# Side-chain substitutions in a minibinder against a *Mycena metata* protein

The target was the NACHT-NTPase and P-loop NTPases N-terminal domain-containing protein from *Mycena metata*.

Target sequence, possibly a single domain: MPRQPTAVGTRLQEVVSCLRPAIVLLGDLSDAFGTPFVPIISSTVDALIGAVETAKANKEQCTGLLEQVHQLIVAIVQLHVRSESTGGTLAPGILRDIGKFTETLQKIYTFVEGQQGGNIFKRIVHHRDLSGLLKDCQAELRYAFDAFKVIHP

Starting minibinder sequence: DDDEDDDDDEEDEDGAKFFGGRLYQQKKDLIQFIAVYENQKEDGKLSDEQREIFEEFLGSLFDSFRDEVDDFILLLKIIKEEDDDDDDDQ

Predicted complex (target, then binder):
């Protein structure tokens, strides 16, 4: 008999429903500012959503990573909105930190790839330090929260 | 509901599709970033510091793509060697 949707599955659907509009809004703002990172952020988050939806292991942890990504996307949107009211350009330090966040997104995607099912993924997991990769992603997300002045609950 | 548990035989192909898809997306991202960067440079509004930041990121993006290509090639070698007829350690 089928089971009810899990609490993790409901949580995942909620974050995806919030994250997709945030990505669209960031894309719209990028046309006004010409920020070259935003298309890469958008494509990576879109791929990441799909990868979390198909993950066969550690789905709660993958969902949590996606929730943190959503909070940071909202912060980046707010930074773009504020910069428009003060002259329309992002400070170089903020641009550098957005670039670092973009690199962190790629590491998160690599971790979530390691959570897919199948014989090929199981063999890769034996040869990768996914625990170390996750630790690096979490540390880099904490840096991003500090850099963008996001209060982390 | 239809779970797709009966598709287990296709899981290795799905894994290869995921890794191949990643390479394709990284190639698209690299090309798109170069196009945006060159357009902004031609507009003459890129400060020296902004240009340096974008060039550093382009370098890291290229390094990431190169590393992923190397990892994918190694993965294909591992799959080929382990799926071949190997009479040792049987």

Binding was never measured; all structures and outcomes described here were predicted computationally.

## The central hydrophobic patch and its flanks

The first mutant, carrying the binder substitutions D14→S and F33→M, was computed to be unfavorable. In helix 1, D14 had only grazed target F121, whereas F33 had rested against target P36, F37 and I40. The mutant could not be placed reliably on the target. Loss of the aromatic ring was a plausible cause, although the substitutions were not separated.

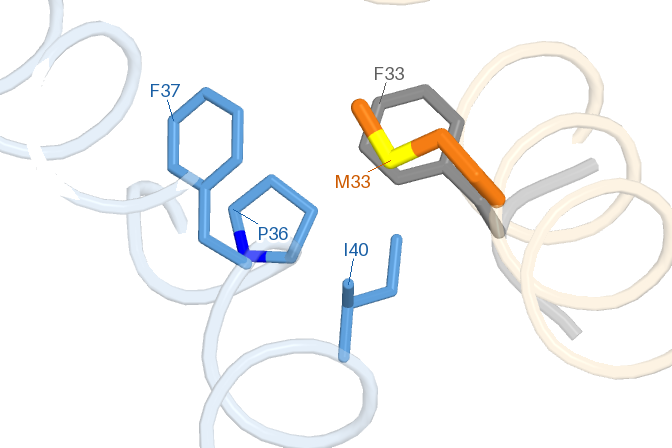
Binder F33→M beside target P36, F37 and I40, with the old side chain gray, the new one orange and target residues blue. Dashes in these pictures mark polar contacts in a single prediction; some don't hold up in repeat predictions, and the text doesn't count them.

With D29→V and E82→R, predicted affinity fell. In helix 1, valine preserved the contact with target I40 but could not replace the aspartate's hydrogen bond to target S43. In helix 2, the charge reversal removed a salt bridge to target R123. Either loss could have contributed.

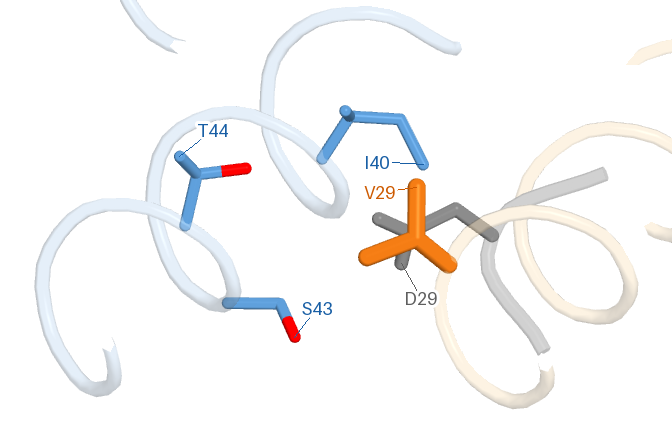
Binder D29→V with target I40, S43 and T44.

The helix 1 pair F18→L and R22→I left predicted affinity essentially unchanged, and the starting design remained the parent. Leucine kept the contact with target Q116 but lost F121, while position 22 exchanged target Y109 for T110, E113 and F121. Binder D29 also switched its hydrogen bonding from target S43 to T44 and Q106. Gains and losses may have balanced.

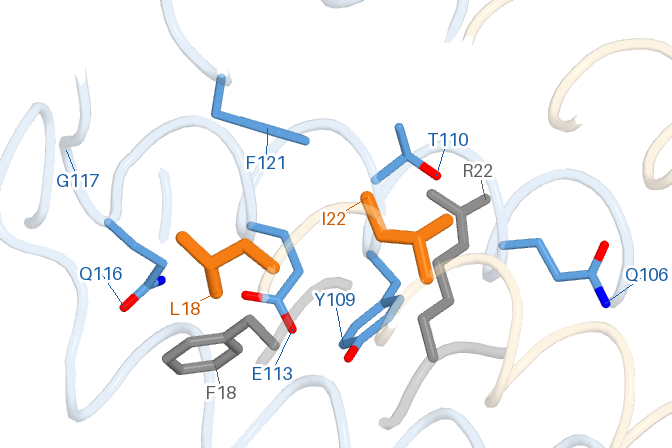
Binder F18→L and R22→I among target residues including Y109, T110, E113, Q116 and F121.

Predicted affinity rose with E11→D and F54→Y, and this mutant became the parent. The shorter D11 gave up a hydrogen bond to the backbone of target G118. In helix 2, tyrosine preserved the aromatic packing against target P36, F37 and L95. Elsewhere, binder Q25 reached target S43 and binder S64 hydrogen-bonded to target Q106, so the benefit may have been indirect.

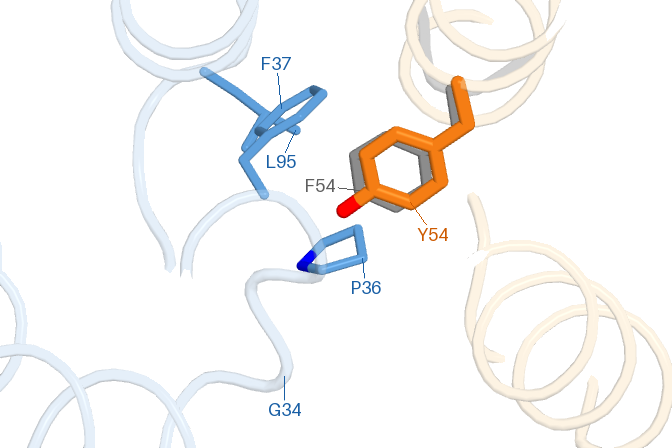
Binder F54→Y with target G34, P36, F37 and L95.

## The start of helix 1 and the acidic positions

The combination of G15→D and R22→M was computed to be unfavorable. D15 packed against target I120 and hydrogen-bonded to its backbone, while M22 retained target Y109 and added E113. However, the bond from binder S64 to target Q106 disappeared. Adding an acid and removing a base near target E113 may have outweighed the new contacts.

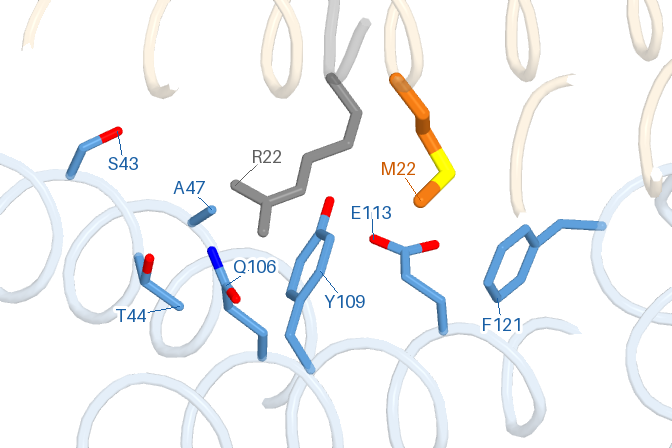
Binder R22→M with nearby target residues, including Q106, Y109, E113 and F121.

D9→Y with D14→N was computed to be favorable, and both were carried forward. Y9 made no persistent target contact, and N14 only brushed target F121. Binder D11, however, now touched target G118 and hydrogen-bonded to the backbone of N119 and I120. Removing two neighboring negative charges may have helped it settle at the start of this target helix, where exposed backbone amides suit a carboxylate.

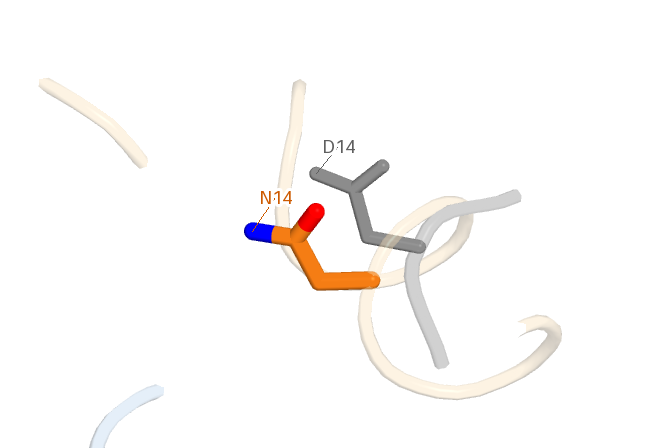
Binder D14→N, with no target residue near enough to be drawn.

Predicted affinity fell sharply with D29→N and D71→Q. N29 kept the contacts with target I40 and S43. In helix 2, Q71 relieved a like-charge approach to target E113, but lost packing against target I124 and reduced a salt bridge with target R128 to a hydrogen bond. Binder D11 also lost its bonds to the target backbone. New salt bridges elsewhere apparently did not compensate.

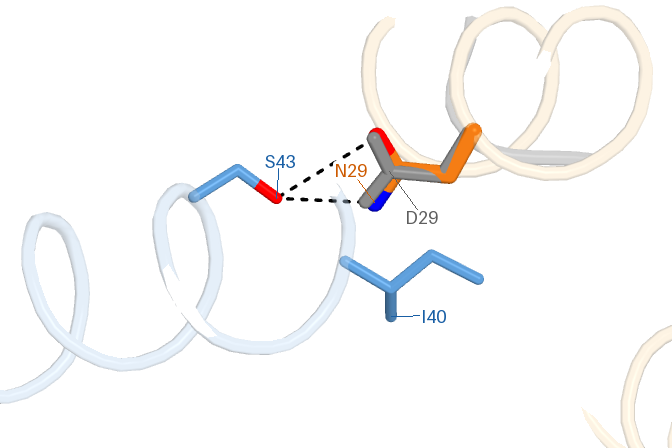
Binder D29→N with target I40 and S43.

Pairing G15→T with D29→N was computed to be strongly unfavorable. Threonine packed against target I120 and F121, which glycine had scarcely reached, but binder D11 again lost its hydrogen bonds. N29 retained the aspartate's contacts, yet its presence in both steep declines suggested that the negative charge mattered.

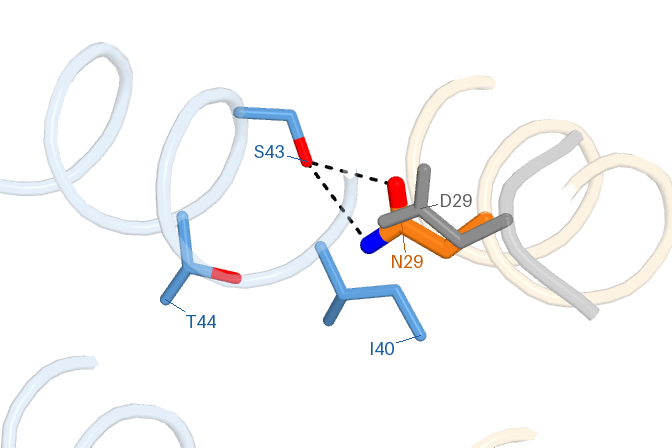
Binder D29→N beside target I40, S43 and T44.

## Aromatic and polar side chains along both helices

For the mutant bearing G15→F and S60→Q, predicted affinity fell. F15 lay against target I120 and F121, and Q60 in helix 2 touched target E103 as serine had. Binder D11 lost its hold on target G118 and the adjoining backbone, perhaps because the bulky ring displaced that end of helix 1.

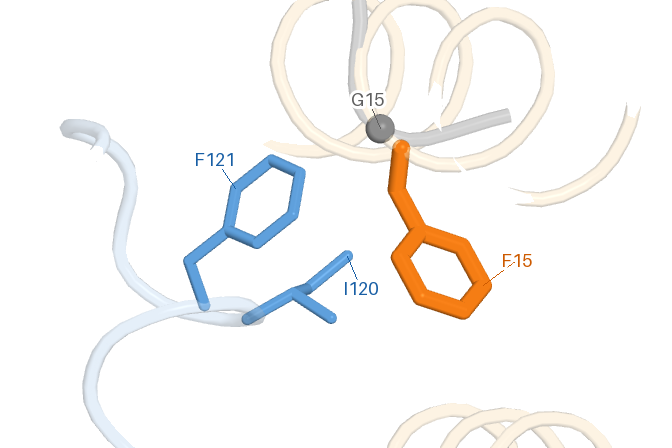
Binder G15→F with target I120 and F121.

F19→I together with D29→N produced a large fall in predicted affinity. In helix 1, F19 had spanned target E113, F121 and I124, whereas the smaller isoleucine reached only I124. Binder D11 shifted away from its backbone partners, and N29 kept the parent's contacts. The cost of losing the ring could not be separated from that of losing the charge.

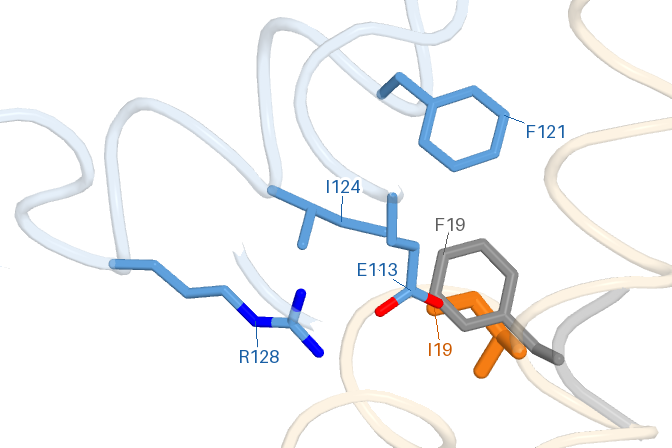
Binder F19→I with target E113, F121, I124 and R128.

The substitutions Q26→E and S60→R were computed to be unfavorable. Position 26 in helix 1 remained in marginal contact with target Q106, while R60 gained a salt bridge to target E103. Binder D11's bonds to the target backbone were lost, which may have offset the new ion pair.

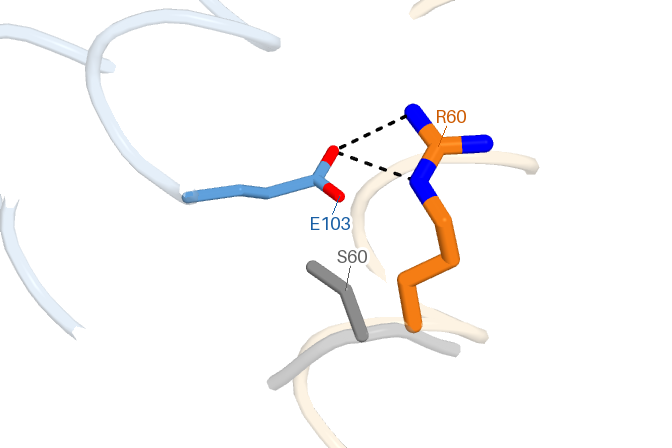
Binder S60→R with target E103.

Predicted affinity fell when Q32→E accompanied L75→Y. Position 32 in helix 1 only skimmed target P39 in either form. In helix 2, L75 had bridged target I120 and I124, but tyrosine retained only I120, and binder D11 lost part of its grip. A compact aliphatic side chain may have fitted these two isoleucines better.

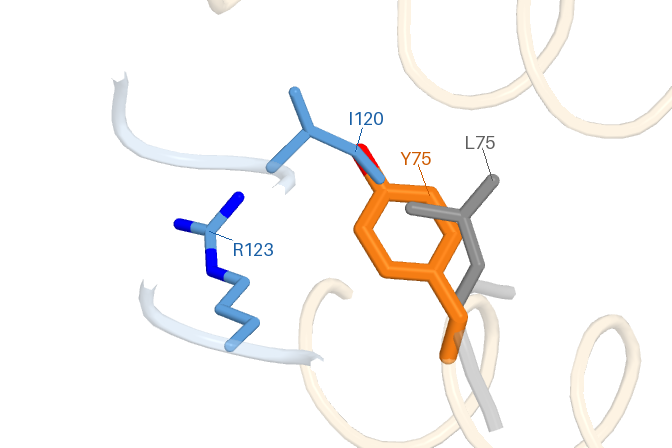
Binder L75→Y with target I120 and R123, the parent superimposed on the mutant's pose.

F18→I combined with F33→K was computed to be highly unfavorable. F18 had contacted target A51, Y109, E113, Q116 and F121, and F33 had covered target P36, F37 and I40. No reliable binding arrangement emerged for the mutant. Removing both rings while presenting a charge to a nonpolar patch probably disrupted the packing of helix 1.

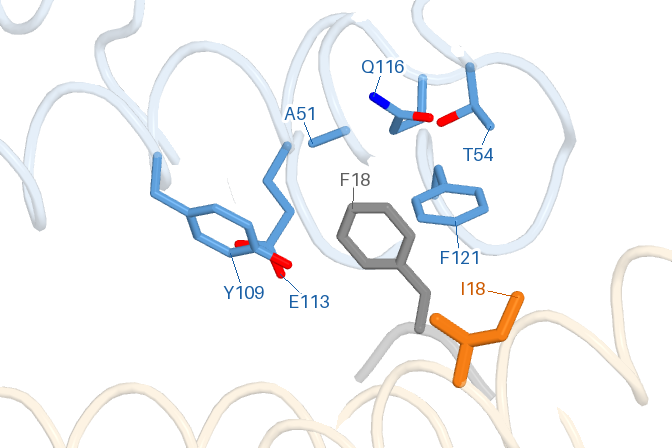
Binder F18→I superimposed on the parent's pose, with target A51, T54, Y109, E113, Q116 and F121.

## The helix 1 glycines and the interface aspartates

With G15→T and G21→R, predicted affinity rose, and the mutant became the parent. T15 packed against target I120 and F121, while R21 had no persistent target contact. Modest added bulk at position 15 may have improved the fit, and replacing two glycines may have steadied the helix, but neither substitution could be credited alone.

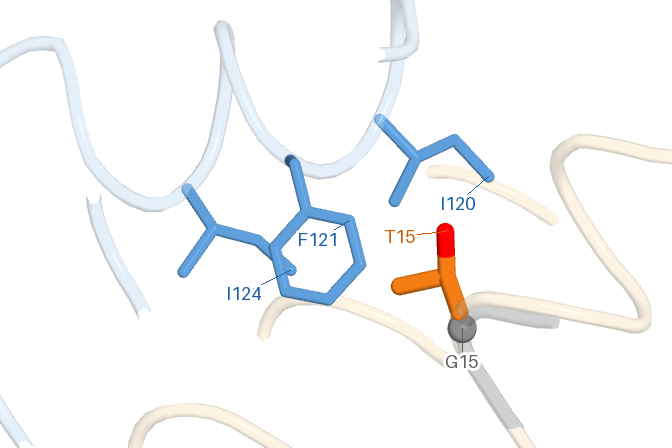
Binder G15→T with target I120, F121 and I124.

Introduced into this parent, D29→N and D71→Q caused predicted affinity to fall steeply. N29 still contacted target I40 and S43, but Q71 lost target I124 and hardly reached R128, and binder L75 lost target I120. No hydrogen bonds from binder D11 were lost this time, which pointed toward the missing carboxylates themselves.

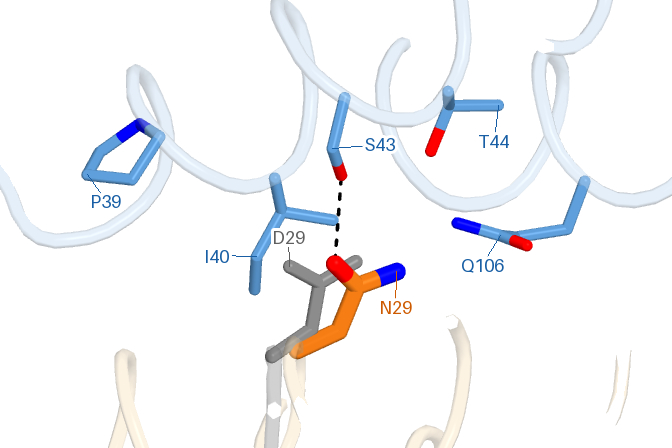
Binder D29→N with target P39, I40, S43, T44 and Q106.

## The interface as a whole

The best design carried D9→Y, E11→D, D14→N, G15→T, G21→R and F54→Y. Its interface was modelled with confidence, and its predicted affinity was far above that of the starting design.

Final sequence: DDDEDDDDYEDDENTAKFFGRRLYQQKKDLIQFIAVYENQKEDGKLSDEQREIYEEFLGSLFDSFRDEVDDFILLLKIIKEEDDDDDDDQ

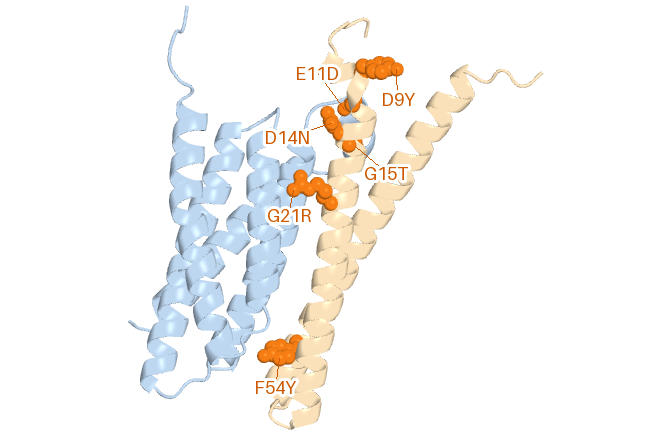
The final complex, with the target pale blue, the binder pale orange and side chains that differ from the start as orange spheres.

The predictions favored a binder that covered two hydrophobic patches. Binder F33, Y54 and the unvaried F57 supplied aromatic rings to the patch formed by target P36, F37, I40 and L95. Around target I120, F121 and I124, the favored design used aromatic F18 and F19, aliphatic L75 and a small threonine at position 15, although L18 was tolerated alongside I22. Neutral residues at binder positions 9 and 14 were favored as a pair, with aspartate at 11.

Among polar contacts, the predictions favored keeping binder D29 beside target S43 and, less certainly, acidic side chains facing target R128 and R123. Every mutant containing D29→N was computed to be strongly unfavorable, although that substitution was never tested alone and its unchanged contacts did not explain the effect. Also on the evidence of paired substitutions, the predictions argued against removing the rings at binder positions 19 and 33, placing an acidic or bulky residue at 15, and enlarging the side chains at 60 and 75.